The target is a protein-arginine-phosphatase from Clostridia: MPGILFVCTGNTCRSSMAAAIAAHIKEERGLDIDIASAGLAAREGDPATPQAIQAVAAMGIDLQDHRARQVTGALVEEAGLILTMTRAHKEYLLRLYPEARGKTFTLKEYVRDGEEKPSPGEPREETGARAAAEEPPVTVDDDIPDPFGRPLEVYQATARELAELVGQALEKYSQEKK

The starting design is a 78-residue minibinder: QFSLFPPENSPSMRRARRALRENFEELVDYREGGDNERARRILERIARDSGIDLELIRFLFFAKLRRDGPEYLRRKRQ

Predicted complex (target, then binder):
């Protein structure tokens, strides 16, 4: 089945942990889903941060061999589902690759709608006719906080949140392909 | 849909990019030296002073690091 691409800025903290956790969970559940990750401004070849490696290692997950890579058109085209860590990531990705709109969500957005019957290929248009400048900022928290520059326990909390959300995302995505 | 990206030539974006240029070498040195806490604090200050969201400031820094970092690091090692 087409795979999941996890996206953040640098591909050394959030998206690297999310992908490693997803790879671990899919093997535990016997799911045939390809898992990848990339960054919107990644320095190619960077390892995951030491705190990210330590955080998922405590969960029995090995991130030591991760090497950061930049989002490309090929990765976007090959993905069946693109899960970003924040709304800003989603907005930027869709400016570069507007054709991906029907398969791109924030991770929290994708999981939040799991009890409704959304389609990964169905467009999820917010009300594009509403001008954001005329309303208060959106208060729905669709963002996974950036642990960069924070202590290890923040990375550990992020990894636990990611494990919960990724587990739900994998279940939702696998059910939609049955 | 709410846009989180101000116009490229807006005053807030110009302030952010200027602050990133002025602090670039210090940010790179902290990041390469493993002091991500101090790097983050600089980025947070830039976000506050420019009015630009921290995620976008981090994106701008990492984009600049990707573009300009190799030359800076090469010179520093000499």
């Amino acid at each position: 089945m087409p795979g999941i691409l996890f996206v953040c800025t640098g591909n050394t903290c959030r998206s690297s942990m999310a992908a490693a956790i997803a790879a671990h969970i899919k093997e535990e559940r016997g799911l045939d889903i390809d898992i990848a990750s990339a960054g919107l401004a990644a320095r190619e070849g960077d390892p995951a941060t030491p705190q990210a490696i330590q955080a998922v290692a405590a969960m029995g997950i090995d991130l030591q061999d991760h090497r950061a890579r930049q989002v490309t058109g090929a990765l976007v085209e090959e993905a069946g589902l693109i899960l970003t860590m924040t709304r800003a990531h989603k907005e930027y990705l869709l400016r570069l690759y507007p054709e991906a709109r029907g398969k791109t969500f924030t991770l929290k957005e994708y999981v939040r709608d799991g009890e409704e019957k959304p389609s990964p290929g169905e467009p999820r248009e917010e009300t594009g006719a509403r001008a954001a400048a005329e309303e208060p900022p959106v208060t729905v928290d669709d963002d996974i906080p950036d642990p960069f520059g924070r202590p290890l326990e923040v990375y550990q909390a992020t990894a636990r949140e990611l494990a919960e959300l990724v587990g739900q995302a994998l279940e939702k995505y696998s059910q939609e392909k049955k | 849909q709410f846009s989180l990206f101000p116009p490229e030539n807006s005053p807030s974006m110009r302030r952010a990019r200027r602050a990133l240029r002025e602090n670039f070498e210090e940010l790179v040195d902290y990041r390469e030296g493993g002091d991500n806490e101090r790097a983050r604090r600089i980025l947070e200050r830039i976000a506050r002073d420019s009015g630009i969201d921290l995620e976008l400031i981090r994106f701008l820094f990492f984009a600049k690091l990707r573009r300009d970092g190799p030359e800076y690091l090469r010179r520093k090692r000499q």

The site is mostly loops. Target Phe148 offers an aromatic surface near Asp146 and Arg14, target residues Leu40 to Asp46 mix nonpolar and charged groups, and a target helix presents Ala88, Glu91, Tyr92 and Arg95. The binder meets them with an N-terminal loop and three helices.

All structures and changes in binding described here are computed, and none is measured in the lab. Each step makes substitutions in the baseline, the best binder so far, and is compared with it.

What do Q1V and L4V do in the binder's N-terminal loop?

Prediction: Predicted affinity holds steady, and neither is kept. Binder Val4 trades the leucine's contacts with target Arg87 and Ala88 for one with Glu91, while its backbone hydrogen bond to Glu91 survives. Position 1 has no lasting contact either way.

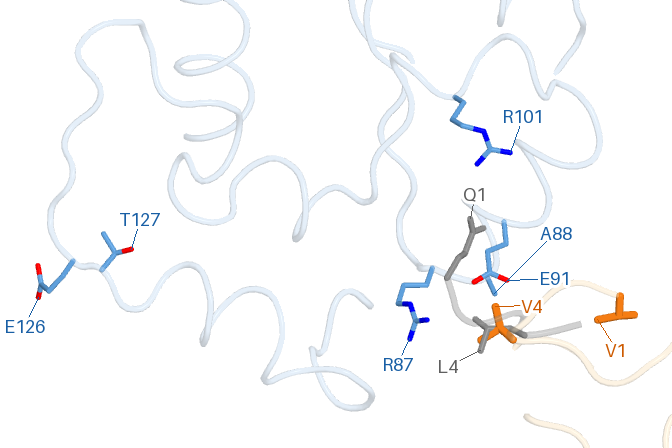
L4V and Q1V are shown with target Arg87, Ala88 and Glu91, with old side chains gray, new ones orange and target residues blue. Dashes in these pictures mark polar contacts in a single prediction; only those that persist from model to model count as bonds in the text.

What follows from F2S in the loop and R31Y in helix 1?

Prediction: Predicted affinity rises, and both enter the baseline. Binder Arg31 pairs with target Asp46 but sits near the positive Arg43. Tyrosine hydrogen-bonds to Asp46 and rests against target Phe148, plausibly easing repulsion while adding packing. Binder Ser2 gives up a contact with target Val138, and the two effects cannot be separated.

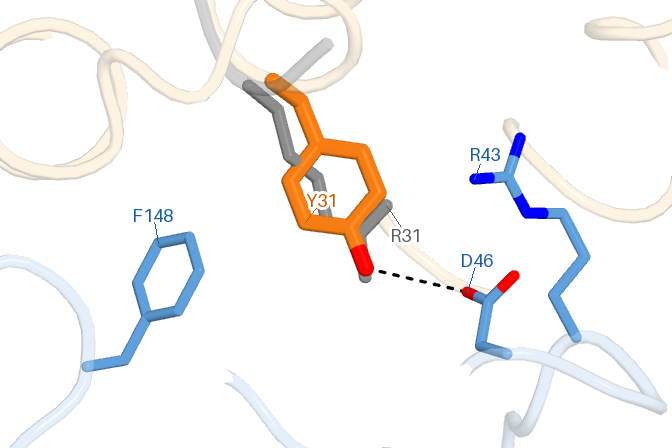
R31Y is shown among target Arg43, Asp46 and Phe148.

How does the binder fare with R40K in helix 2 and L65E in helix 3?

Prediction: Predicted affinity falls sharply, so the baseline stays. Binder Arg40 hydrogen-bonds to the backbone of target Asp146 and Phe148, while binder Leu65 only grazes target Arg43. The variant cannot be placed reliably, so its contacts offer no explanation.

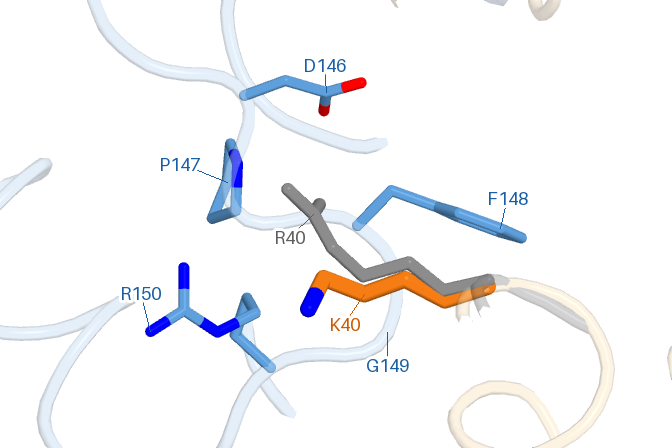
R40K is overlaid on the baseline's pose beside target Asp146 to Arg150.

What happens with E32D in helix 1 and E55Q in helix 3?

Prediction: There is little change in predicted affinity, and the pair is set aside. Binder Asp32 preserves the salt bridge to target Arg43. Binder Gln55 hydrogen-bonds to target Thr86 in place of the glutamate's links to Thr9, Arg14 and His89, and binder Ser3 loses its hydrogen bonds. Removing a negative charge near target Asp146 may offset these losses.

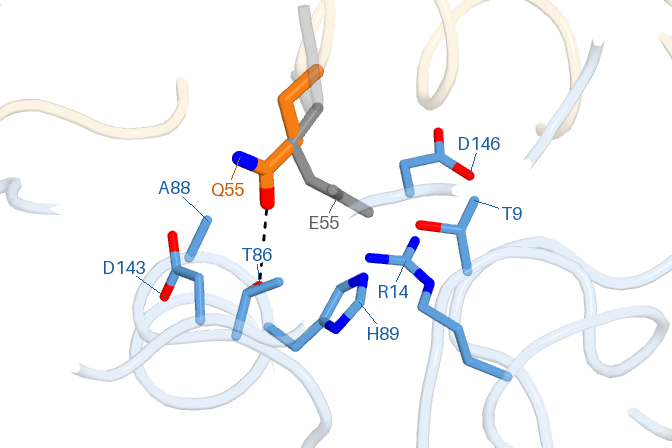
E55Q is shown with target Thr9, Arg14, Thr86, His89 and Asp146.

What is the effect of Y31M in helix 1 with N36T in helix 2?

Prediction: Predicted affinity stays level, leaving the baseline as it is. Both new side chains still lie against target Phe148, although methionine drops the hydrogen bond to target Asp46. This suggests that the bond is dispensable when the packing remains.

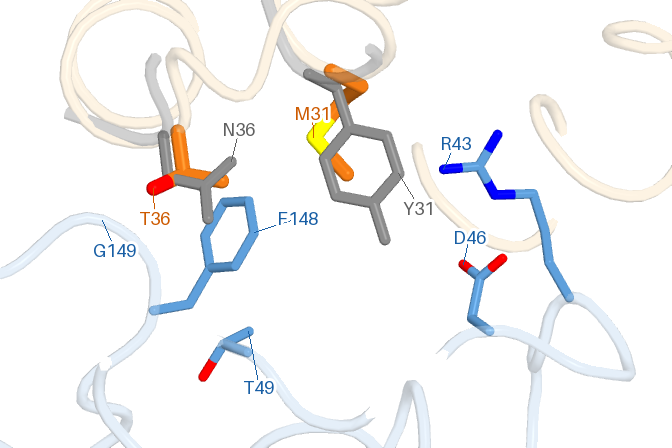
Y31M and N36T appear with target Arg43, Asp46 and Phe148.

Where do R40W in helix 2 and F62V in helix 3 take the design?

Prediction: Predicted affinity falls steeply, and both are discarded. Binder Trp40 still covers target Phe148 to Arg150 but makes neither backbone hydrogen bond. The smaller Val62 keeps target Ala41 and loses Thr9 and Phe148, and binder Tyr31 no longer bonds to target Asp46. Either substitution, or both, could be responsible.

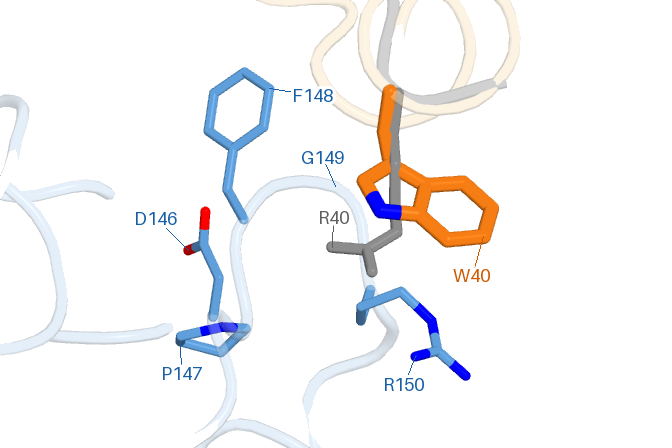
R40W is shown against target Asp146 to Arg150.

What comes of L65H and R66A, both in helix 3?

Prediction: The pair makes predicted affinity fall and is not kept. Binder Arg66 reaches target Ala41, Ala42 and Gln70 and hydrogen-bonds to the Ala42 backbone, whereas alanine holds none of these. Position 65 only brushes target Arg43 before and after, so losing the long arginine is the likelier cause.

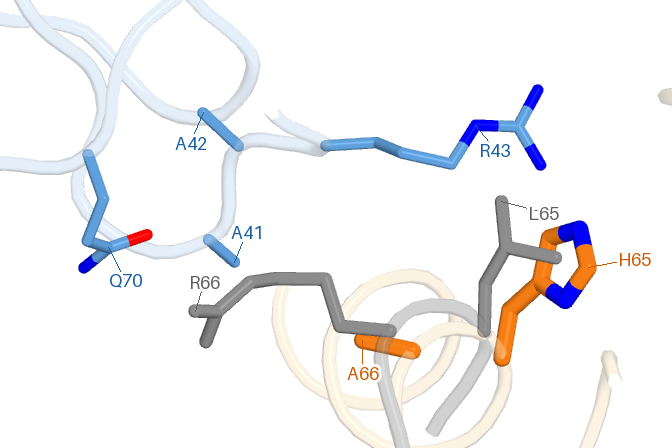
R66A and L65H are shown with target Ala41, Ala42, Arg43 and Gln70.

How do F5L in the loop, G33A in helix 1 and A63M in helix 3 act together?

Prediction: Predicted affinity rises, and all three are carried forward. Binder Leu5 retains target Glu91, Tyr92 and Arg95 while releasing Ala88. Binder Met63 settles against target Ala41, which alanine scarcely reaches, and binder Phe62 gains target Gly10. Binder Ala33 has no stable contact, though it may steady its helix. No single substitution can be credited.

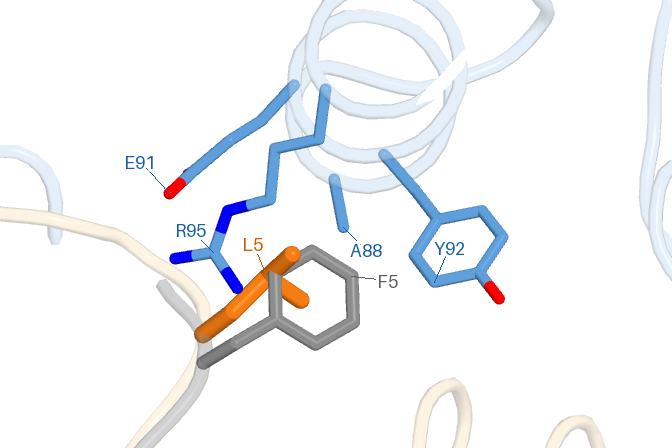
F5L is shown beside target Ala88, Glu91, Tyr92 and Arg95.

What if L5F restores the loop's phenylalanine while E55N changes helix 3?

Prediction: Predicted affinity falls, and the baseline stands. Binder Phe5 regains target Ala88 but loses Arg95. The short, neutral Asn55 forms neither the salt bridge to target Arg14 nor the hydrogen bond to His89 and, unlike glutamine, finds no replacement bond. Binder Phe62 also slips off target Gly10 and Ala41, so several losses may contribute.

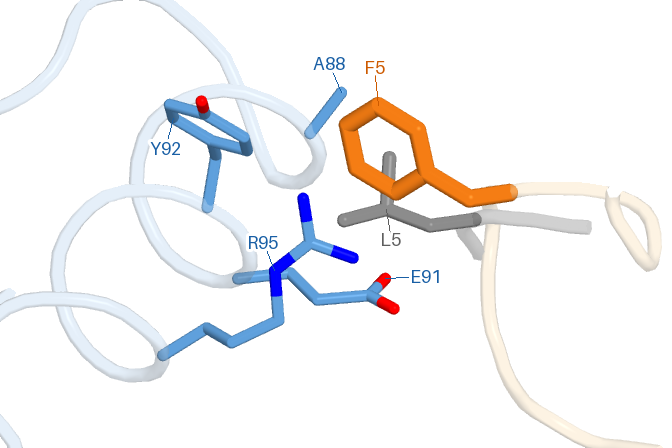
L5F is shown with target Ala88, Glu91, Tyr92 and Arg95.

What results from L5Q and E32D, joined by L43V in helix 2?

Prediction: A fall in predicted affinity leaves all three behind. Binder Gln5 hydrogen-bonds to target Arg95 but leaves Glu91 and Tyr92. Binder Asp32 keeps its salt bridge, and binder Val43 loses a faint contact with target Phe148. Hydrogen bonds from binder Ser3, and from Arg40 to target Asp146, also disappear. Since E32D is tolerated in an earlier pair, the other two are likelier causes.

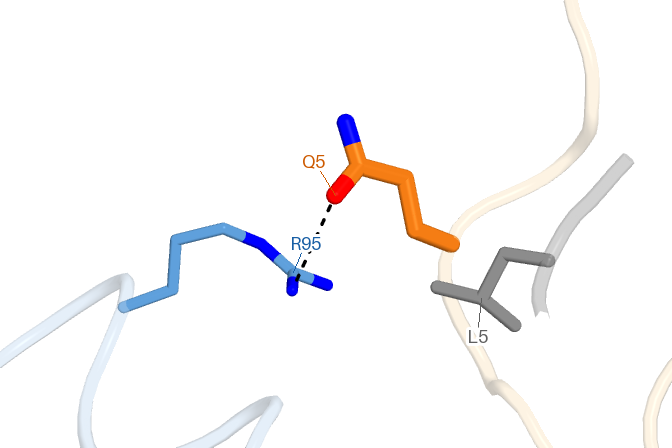
L5Q is shown at target Arg95, with the old binder overlaid on the new pose.

How does R40K behave alongside L73S in helix 3?

Prediction: Predicted affinity falls a long way, and neither is retained. Binder Lys40 lies along target Phe148 to Arg150 and remains near the positive Arg150, but lacks arginine's backbone hydrogen bonds. Binder Ser73 loses a marginal contact with target Arg43, and binder Ser3 loses its hydrogen bonds. Two large falls involving lysine suggest that it carries arginine's repulsion without the compensating bonds, though neither step isolates it.

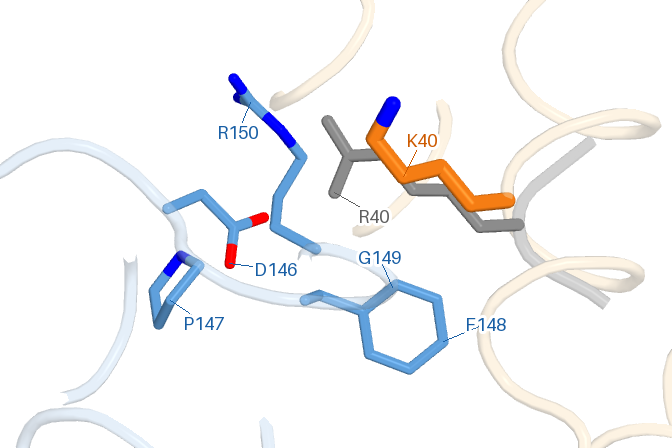
R40K is shown next to target Asp146, Phe148, Gly149 and Arg150.

What do E32F in helix 1 and L73V in helix 3 bring?

Prediction: With these, predicted affinity falls, so the baseline is unchanged. Binder Phe32 leans on target Arg43 but cannot replace the glutamate's charge pairing. Binder Val73 and Tyr31 both lose touch with that arginine. The missing salt bridge is a plausible cause.

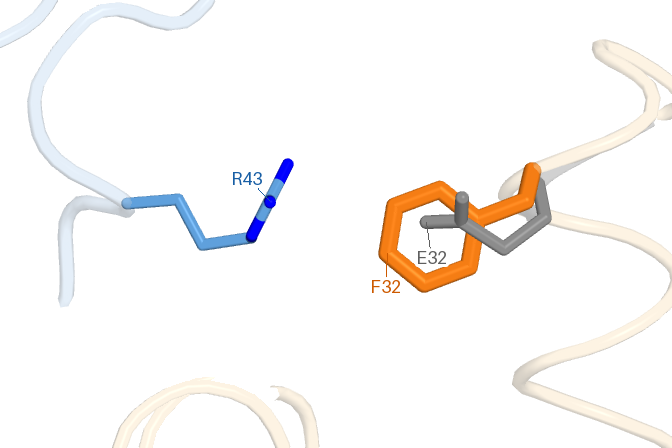
E32F is shown with target Arg43.

What happens when R40Y is combined with F62M?

Prediction: Predicted affinity is about the same, and the pair is not adopted. Binder Tyr40 contacts target Gly149 and Arg150 without the backbone hydrogen bonds, while binder Met62 keeps target Ala41 but loses Gly10 and Phe148. Those bonds therefore seem replaceable. Shedding a positive charge may compensate, but tryptophan does that too, and the contacts do not clearly explain why this pair fares better than R40W with F62V.

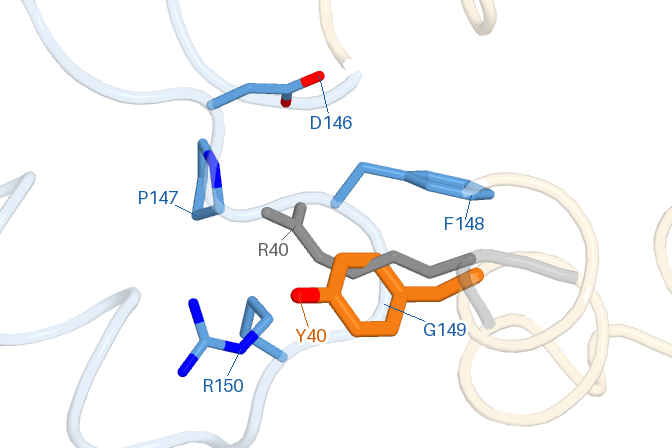
R40Y is shown alongside target Asp146 to Arg150.

What happens when A39V in helix 2 is combined with F62M?

Prediction: Predicted affinity rises, and both join the baseline. Binder Val39 touches target Phe148, as alanine does, and its larger nonpolar side chain may fit the ring more snugly. Binder Met62 again keeps only target Ala41, and binder Arg40 stops packing against Phe148. The contacts alone do not account for the gain, and neither substitution is tested by itself.

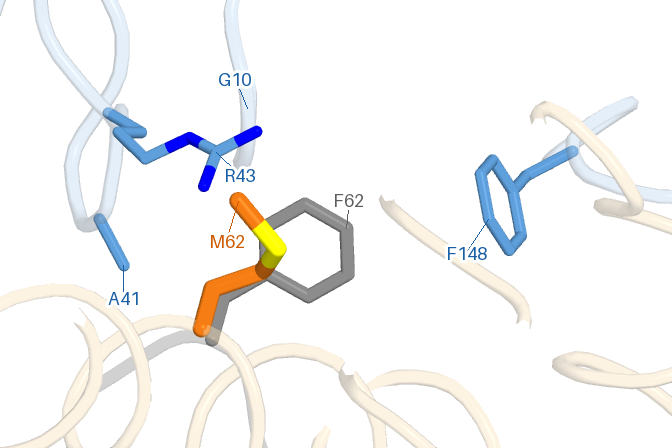
F62M is shown among target Gly10, Ala41, Arg43 and Phe148.

How does the design respond to Y31I and E32R in helix 1 with L73W in helix 3?

Prediction: Predicted affinity falls heavily, and none is kept. Binder Ile31 only skims target Arg43 and Phe148 and has no bond to Asp46. Binder Arg32 loses the salt bridge, as expected when an acid facing target Arg43 becomes a base. Binder Trp73 gains contact with Arg43, apparently too little to make up for these losses.

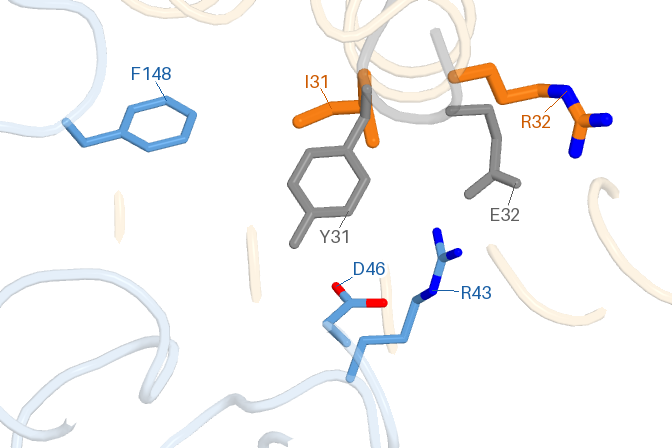
Y31I and E32R are shown with target Arg43, Asp46 and Phe148.

What do R58D, L65F and R66P do in helix 3?

Prediction: There is a large fall in predicted affinity, and the baseline remains. Binder Arg58 forms a salt bridge with target Asp146 and lies against Phe148, whereas aspartate loses both and sets one negative charge near another. Binder Pro66 forfeits all the arginine's contacts and may distort the helix. Binder Phe65 still meets target Arg43, so the two arginine replacements are the likelier causes.

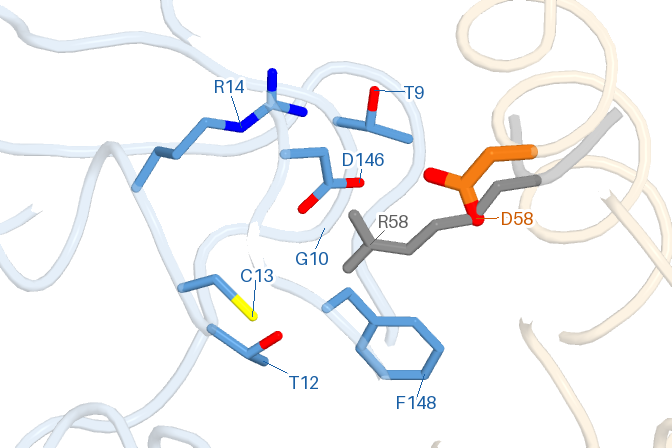
R58D is shown with target Arg14, Asp146 and Phe148.

The best design overall carries F2S, F5L, R31Y, G33A, A39V, F62M and A63M, with a confidently modelled interface and predicted affinity far above that of the start: QSSLLPPENSPSMRRARRALRENFEELVDYYEAGDNERVRRILERIARDSGIDLELIRFLFMMKLRRDGPEYLRRKRQ

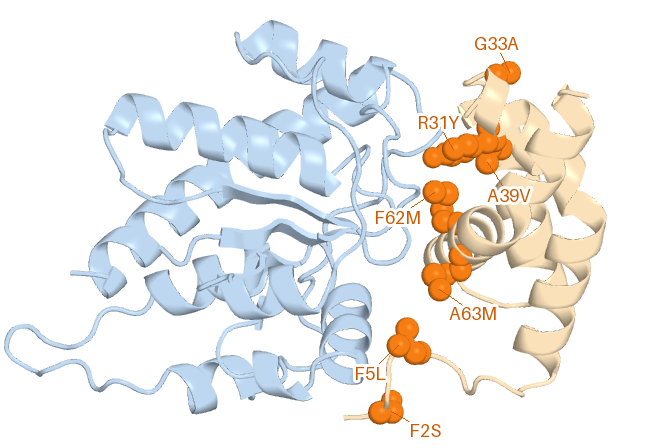
The final complex is shown with the target pale blue, the binder pale orange and side chains that differ from the start as orange spheres.

The predictions favor a binder that surrounds target Phe148 with uncharged side chains, here Tyr31, Asn36 and Val39. Arginine at binder position 40 suits the backbone of the same target loop, although tyrosine is tolerated alongside Met62. Around target Ala41, the favored design uses nonpolar Phe59, Met62 and Met63. Against the target helix bearing Glu91, Tyr92 and Arg95, it places nonpolar Leu5, supported by hydrogen bonds from Ser3 and the Leu4 backbone.

The favored polar contacts are an acid at binder position 32 for target Arg43, binder Arg58 for target Asp146, and binder Arg66 for target Ala42 and Gln70. Binder position 55 appears to suit a side chain long enough to hydrogen-bond, either glutamate or glutamine.

The predictions argue against lysine at binder position 40, tryptophan there together with Val62, reversed charges at 32 or 58, and alanine or proline at 66. Because every step combines substitutions, each of these preferences is an inference.